The target is a bacterial ABM domain-containing protein: MSQPYLQVIAHYHAQPGAQEQVGALLARLAEHTRTEPANLYYEYFQSGSDPCHFVILEKYRDMHGLDEHRQTAHFQAIGIGQIIPLLARREVESHMVTPDS

The starting binder is a nanobody (VHH) of 121 residues: QWQLVESGGGLVQAGGSLRLSCTASGFTFRDYSMGWYRQTAGNEREWVAWITTRGTAFYADSVKGRFTISRDNAKNTVYLQMNSLKPEDTAVYYCAALYLNLYSSGQRMYWGQGTPVTVSS

Predicted structure:
């Protein structure tokens, strides 16, 4: 209940016209990511004011969990192989959170 | 400046084989994941294969079992061995290099100019 977790916030900015494809790929990536033992939360959102802008909120037990995520077949195939080439830019930040329970 | 140069494309009969090469310069090759993509006229670029800095390979379902990606860090070269080729493998094949830093928001992705592959029935 009060265990620390790593909060990851990723911003994906699709190239103009790629937003539908990026959204469909994110749905598939999310489904697979939620099966990872160290993933505590994975959800993505499309900006209401900029349909090319997606925010992904992720939680892992720690940095090791994020490292494992990045080595999975689904991240490599869907994330790296298919989503990243459709982005104009990508920003990622993370920080540890100690919940107050 | 950086450069990715593909070679090995051409015309081949269905069932045949080709080996594509992509030689890199102007960046530290061993620090980049490498991959192959393909594109037909009027269609979106399709991911084919990817190889990590550690040499772990991943494939699209359409090519799994027929294509093999490999890398030679001493030669700054990534290869795509394409066996049991089908007419639907006809496309322009592009080499790509990607750097993702775990602690950085930035990324660098480089593309080659492409090498055409035609598989005749």
């Amino acid at each position: 209940m009060s265990q620390p977790y790593l909060q990851v916030i990723a911003h994906y900015h699709a190239q103009p016209g790629a937003q539908e494809q990026v959204g469909a790929l994110l749905a598939r990536l999310a489904e697979h990511t939620r099966t990872e033992p160290a993933n505590l939360y994975y959800e993505y959102f499309q900006s209401g004011s900029d349909p090319c802008h997606f925010v992904i909120l992720e939680k892992y037990r720690d940095m090791h969990g994020l490292d494992e995520h990045r080595q999975t077949a689904h991240f490599q195939a869907i994330g790296i192989g298919q989503i990243i080439p459709l982005l104009a830019r990508r920003e990622v930040e993370s920080h540890m959170v100690t919940p107050d329970s | 400046q950086w450069q990715l140069v593909e070679s090995g494309g051409g015309l081949v009969q269905a069932g045949g084989s080709l080996r594509l090469s992509c030689t890199a310069s102007g960046f530290t090759f061993r620090d980049y994941s490498m991959g192959w993509y393909r594109q037909t006229a009027g269609n979106e670029r399709e991911w084919v294969a990817w190889i990590t800095t550690r040499g772990t390979a991943f494939y699209a379902d359409s090519v799994k079992g027929r294509f093999t990606i490999s890398r030679d860090n001493a030669k700054n070269t990534v290869y795509l061995q394409m066996n049991s080729l089908k007419p639907e493998d006809t496309a322009v094949y592009y080499c790509a290099a990607l750097y993702l830093n775990l602690y950085s928001s930035g990324q660098r992705m480089y593309w080659g100019q492409g090498t055409p592959v035609t598989v005749s029935s």

Residues are numbered sequentially along each chain, not by an antibody scheme. Every structure and outcome here comes from computational prediction, and none has been measured.

The site combines a helical surface of the target, including Arg70, Gln76, Ile80, Ile84 and Pro85, with a strand carrying Arg90 to Val92. The binder's framework residues Tyr37, Trp47 and CDR2 residues Trp50 and Phe58 meet the helical surface, while its Glu44 hydrogen-bonds to target Gln21. CDR3 sets Leu98, Leu100, Leu102 and Met109 against the same surface and also reaches the strand.

## Step 1: p.Gly106Arg

Binder Gly106, in CDR3, only grazes target Arg90. Arginine here is predicted to stabilize the complex, and the variant becomes the current lead. The new residue has no consistent partner on the target, so the contacts do not explain the gain.

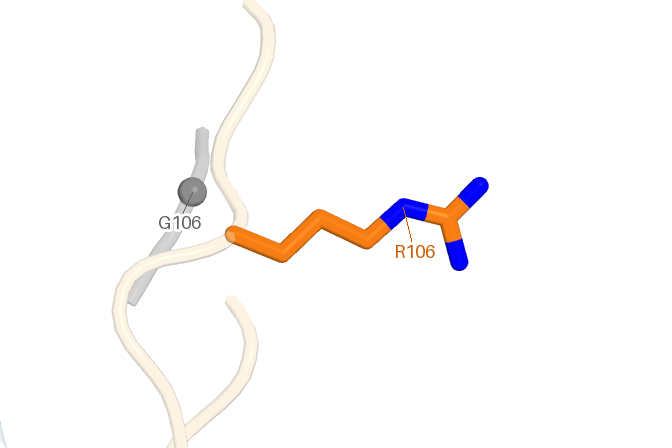
The p.Gly106Arg change, old residue in gray and new in orange, with no target residue (blue in other close-ups) near enough to draw. Each close-up shows one of several predicted models, with close polar atoms joined by dashes; the discussion ignores those that don't recur across predictions.

## Step 2: p.Leu102Tyr

In CDR3, binder Leu102 rests against target Arg70 and hydrogen-bonds to it through the backbone. Tyrosine ranks worse and is dropped. It still lies against Arg70, but the hydrogen bond goes, and binder Leu100 loses target Ile80. The larger ring may displace this part of the loop.

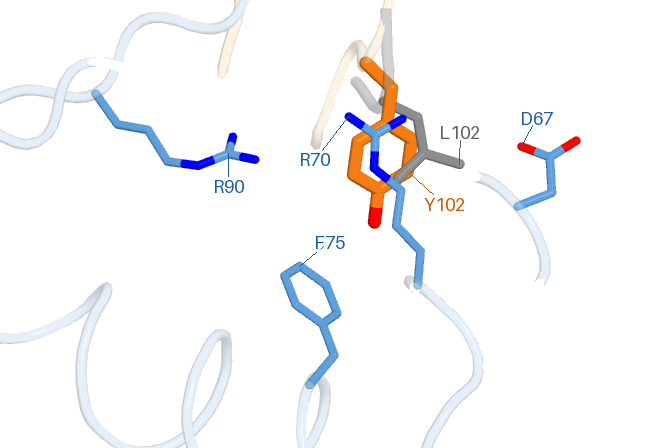
The p.Leu102Tyr change with target Asp67, Arg70, Phe75 and Arg90.

## Step 3: p.Ser104Leu

Binder Ser104, also in CDR3, brushes target Arg90 and Val92. The change is predicted to destabilize the complex, so serine stays. Leucine only skims Val92, and probably adds hydrophobic bulk with nowhere to bury it.

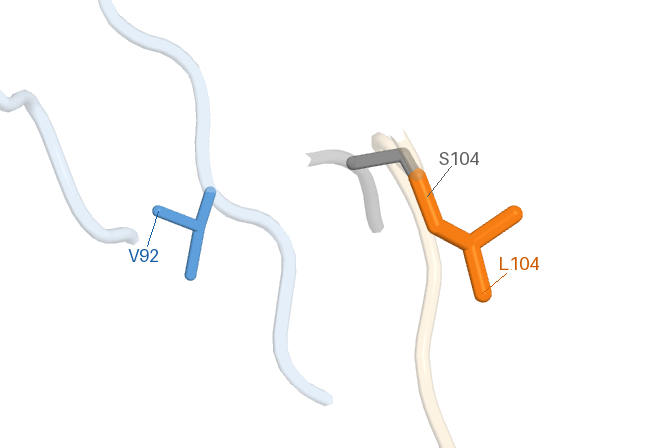
The p.Ser104Leu change beside target Val92.

## Step 4: p.Tyr103Phe

The binder's CDR3 Tyr103 lies against target Met63 and Leu66 and hydrogen-bonds to Asp67. Without its hydroxyl, the design ranks worse and is set aside. Phenylalanine keeps only Met63, and contacts shift around target Ile80 and Ile84. The polar bond may help position the loop.

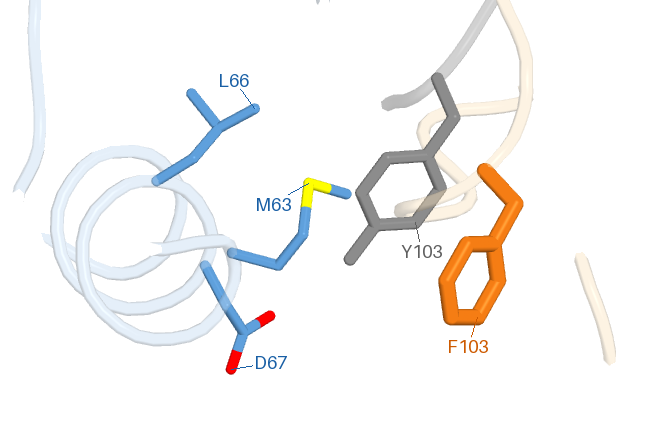
The p.Tyr103Phe change with target Met63, Leu66 and Asp67.

## Step 5: p.Asn101Lys

Binder Asn101, in CDR3, has only marginal contact with target Arg90. Lysine ranks far worse, leaving the current lead in place. No reliable binding arrangement emerges, so there are no new contacts to read. A positive charge may be unwelcome near target Arg70 and Arg90, or asparagine may support the loop's shape.

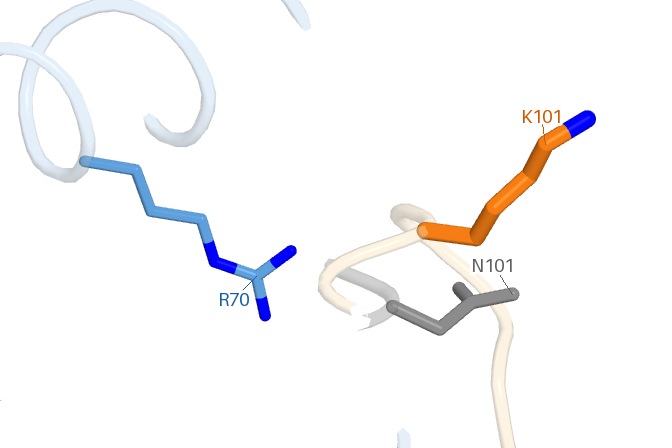
The p.Asn101Lys change near target Arg70.

## Step 6: p.Arg54Asp and p.Leu100Asp

Binder Arg54, in CDR2, has no persistent target contact, whereas CDR3 Leu100 packs against target Ile80 and Arg90. Together the changes are predicted to destabilize the complex severely, and neither is kept. The binder cannot be placed with confidence. Burying a carboxylate against isoleucine is a plausible cost, though the two effects cannot be separated.

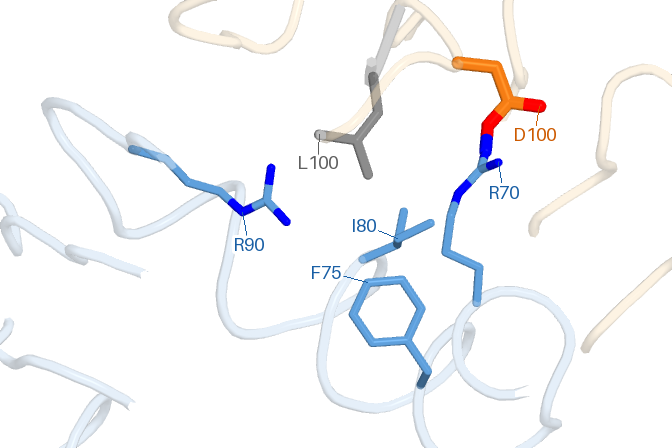
The p.Leu100Asp change with target Arg70, Phe75, Ile80 and Arg90.

## Step 7: p.Leu102Asp

This change puts an acid at binder Leu102, which holds target Arg70 by packing and a backbone hydrogen bond. The variant ranks worse, and leucine remains. Aspartate trades those contacts for a salt bridge to Arg70, while binder Tyr103 and Ser105 lose their hydrogen bonds to target Asp67 and the Val92 backbone, respectively. The charge pair apparently does not repay the losses.

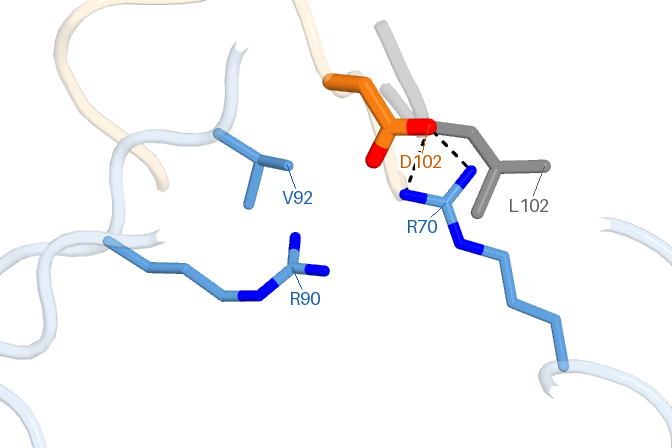
The p.Leu102Asp change with target Arg70, Arg90 and Val92, the old binder overlaid on the new pose.

## Step 8: p.Thr53Ser and p.Leu100Thr

Binder Thr53, in CDR2, makes no regular contact, while Leu100 sits against target Ile80 and Arg90. The pair ranks far worse and is discarded. The prediction gives no trustworthy placement. Both variants that make position 100 polar fare very badly, suggesting a need for leucine's hydrophobic surface, although each carries a second change.

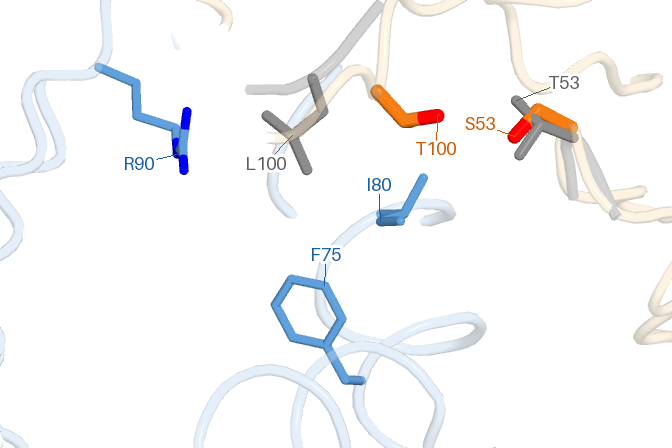
The p.Leu100Thr and p.Thr53Ser changes overlaid on the earlier design's pose, with target Phe75, Ile80 and Arg90.

## Step 9: p.Leu102Phe and p.Ser104Gly

Binder Leu102 engages target Arg70, and binder Ser104 lightly touches target Arg90 and Val92. Replacing both is predicted to destabilize the complex, so the current lead stands. Phenylalanine keeps the backbone bond to Arg70 but packs against target Met63 and Asp67, and glycine makes only glancing contacts. Binder Leu100 loses target Ile80, and the Tyr103 and Ser105 bonds lost in step 7 go again. Extra bulk, extra flexibility or both may unsettle CDR3.

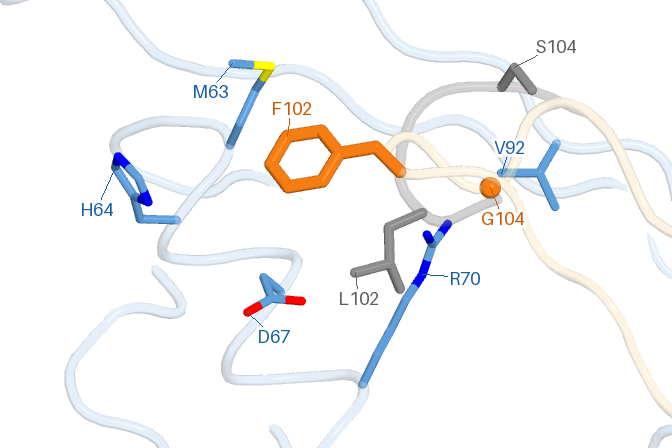
The p.Leu102Phe and p.Ser104Gly changes with target Met63, His64, Asp67, Arg70 and Val92, the old binder overlaid on the new pose.

## Step 10: p.Ser33Arg and p.Tyr103Asp

Binder Ser33, in CDR1, has no lasting target contact, while Tyr103 meets target Met63, Leu66 and Asp67. This combination ranks better, and both changes join the current lead.

Binder Arg33 hydrogen-bonds to target Gln76 and lies along Ile80, and binder Asp103 forms a salt bridge with target Arg70. Elsewhere, binder Arg106 gains a backbone bond to target Arg90 and binder Glu44 packs against target Gln21, while binder Leu98 and Ser105 lose contacts with target Ile84 and Val92. Arginine's reach and aspartate's complementary charge could both help, and neither can be credited alone.

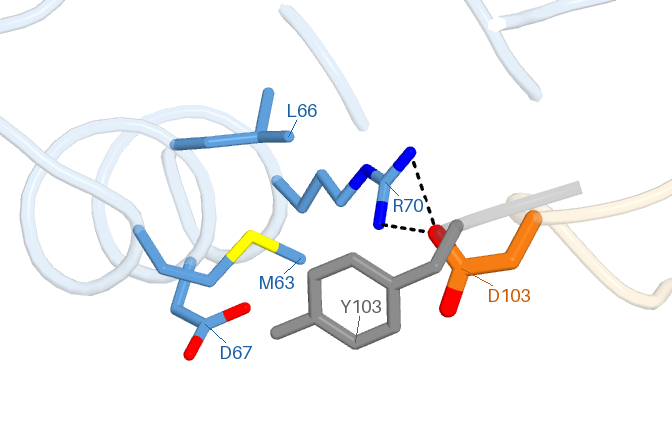
The p.Tyr103Asp change with target Met63, Leu66, Asp67 and Arg70.

## Step 11: p.Asp103Glu and p.Met109Val

Binder Asp103 pairs with target Arg70, and Met109, late in CDR3, rests on target Pro85. The double change ranks worse and is not carried forward. Glutamate keeps the salt bridge but comes close to the like charge of target Asp67, while the shorter valine scarcely reaches Pro85. Repulsion, lost packing or both could account for the decline.

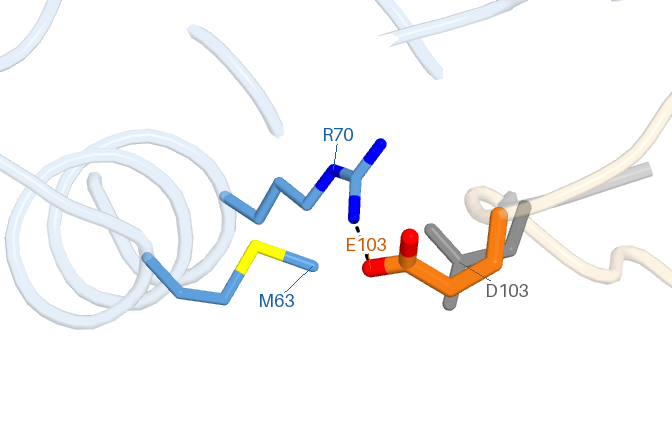
The p.Asp103Glu change with target Met63 and Arg70.

## Step 12: p.Gln107Ile

Binder Gln107, in CDR3, hydrogen-bonds to target Arg90. Isoleucine is predicted to destabilize the complex, so glutamine is retained. The new side chain packs against target Ile84 and Arg90 but cannot hydrogen-bond. Binder Asn101 and Ser104 also lose their backbone bonds to Arg90, although binder Leu102 gains one. The polar network seems worth more than the added packing.

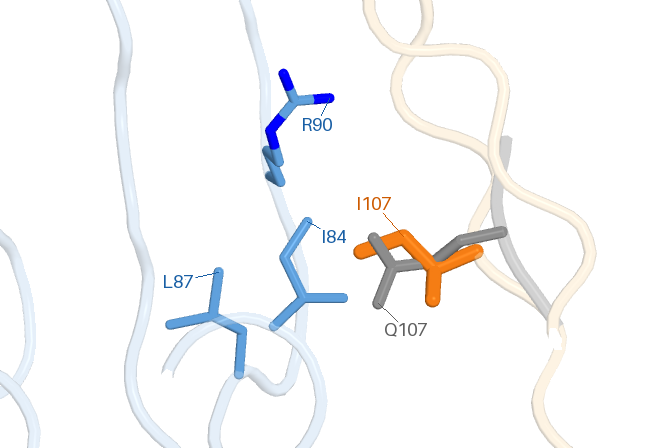
The p.Gln107Ile change with target Ile84, Leu87 and Arg90.

## Step 13: p.Trp50Thr

In the current lead, CDR2 Trp50 presses against target Ile80. The much smaller threonine ranks better and is adopted. It hardly touches target Gly81, but binder Trp47 now reaches target Gln82, while binder Tyr37 loses its packing on Gly81. Removing the large ring may let neighbouring residues settle, with binder Arg33 already covering Ile80.

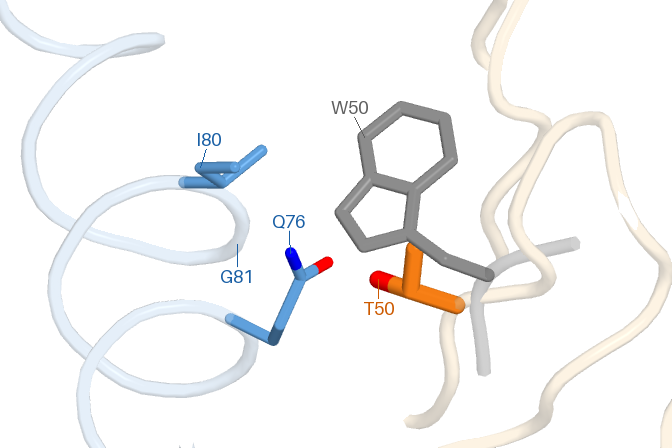
The p.Trp50Thr change with target Gln76, Ile80 and Gly81.

## Step 14: p.Met109Leu

Binder Met109 covers target Pro85. With leucine the ranking is essentially unchanged, and the current lead keeps methionine. Leucine makes the same contact, suggesting that a hydrophobic side chain with enough reach is sufficient.

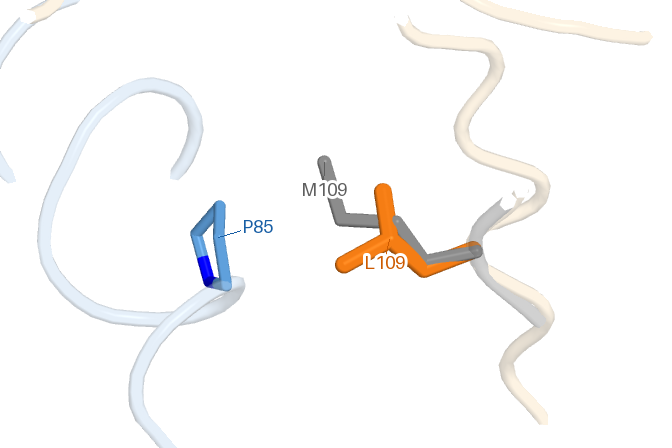
The p.Met109Leu change beside target Pro85.

## Step 15: p.Arg30Ser

Binder Arg30, in CDR1, has no stable partner on the target. The variant ranks about level with the current lead and is not taken up. Serine finds no partner either, as fits a position outside the interface.

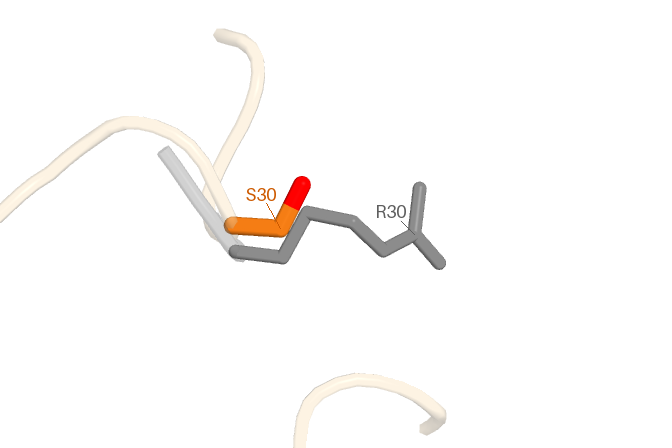
The p.Arg30Ser change, with no target residue near enough to draw.

## Step 16: p.Leu102Tyr

Binder Leu102 now packs against target Phe75 as well as Arg70, and keeps its backbone bond to the latter. Tyrosine is again predicted to destabilize the complex, and leucine stays. The new residue preserves those contacts, touches target Ile80, hydrogen-bonds to target Gln76 and adds a backbone bond to target Arg90. The contacts do not explain the decline, though accommodating the ring may strain the loop.

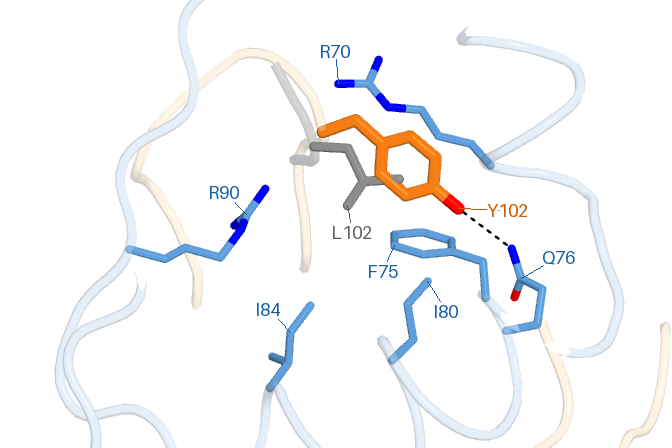
The p.Leu102Tyr change with target Arg70, Phe75, Gln76, Ile80, Ile84 and Arg90.

## What the predictions favor

The best design overall comes from step 13 and carries p.Ser33Arg, p.Trp50Thr, p.Tyr103Asp and p.Gly106Arg. It ranks far better than the start, and its interface is predicted with confidence.

Its sequence is: QWQLVESGGGLVQAGGSLRLSCTASGFTFRDYRMGWYRQTAGNEREWVATITTRGTAFYADSVKGRFTISRDNAKNTVYLQMNSLKPEDTAVYYCAALYLNLDSSRQRMYWGQGTPVTVSS

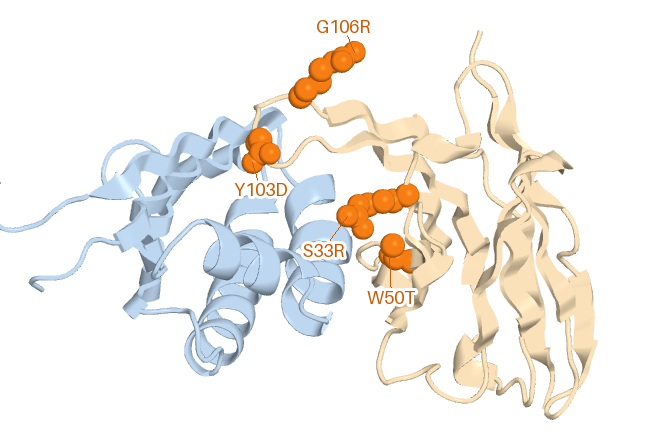
The final complex, target in pale blue and binder in pale orange, with side chains that differ from the start as orange spheres.

The predictions favor hydrophobic cover for target Ile80, Ile84 and Pro85, supplied by binder Leu98, Leu100 and methionine or leucine at 109. Binder Tyr37, Glu44, Trp47 and Phe58 also meet the helices, though none is varied here. Threonine is preferred to tryptophan at binder position 50, at least with Arg33 present to reach target Gln76 and Ile80.

Two target arginines anchor the polar contacts. Arg70 is best met by binder Leu102 and Asp103, the latter favored in combination with Arg33. Target Arg90 gathers hydrogen bonds from binder Gln107, Ser105 and the backbones of Asn101, Ser104 and Arg106.

In the binder, the predictions argue against tyrosine or aspartate at 102, lysine at 101, and bulky aliphatic residues at 104 or 107. Polar residues at 100, phenylalanine at 102, glutamate at 103 and valine at 109 also look unfavorable, on the weaker evidence of paired changes. Above all, they favor preserving CDR3's existing packing and hydrogen bonds, since extra contacts alone do not ensure a better-ranked design.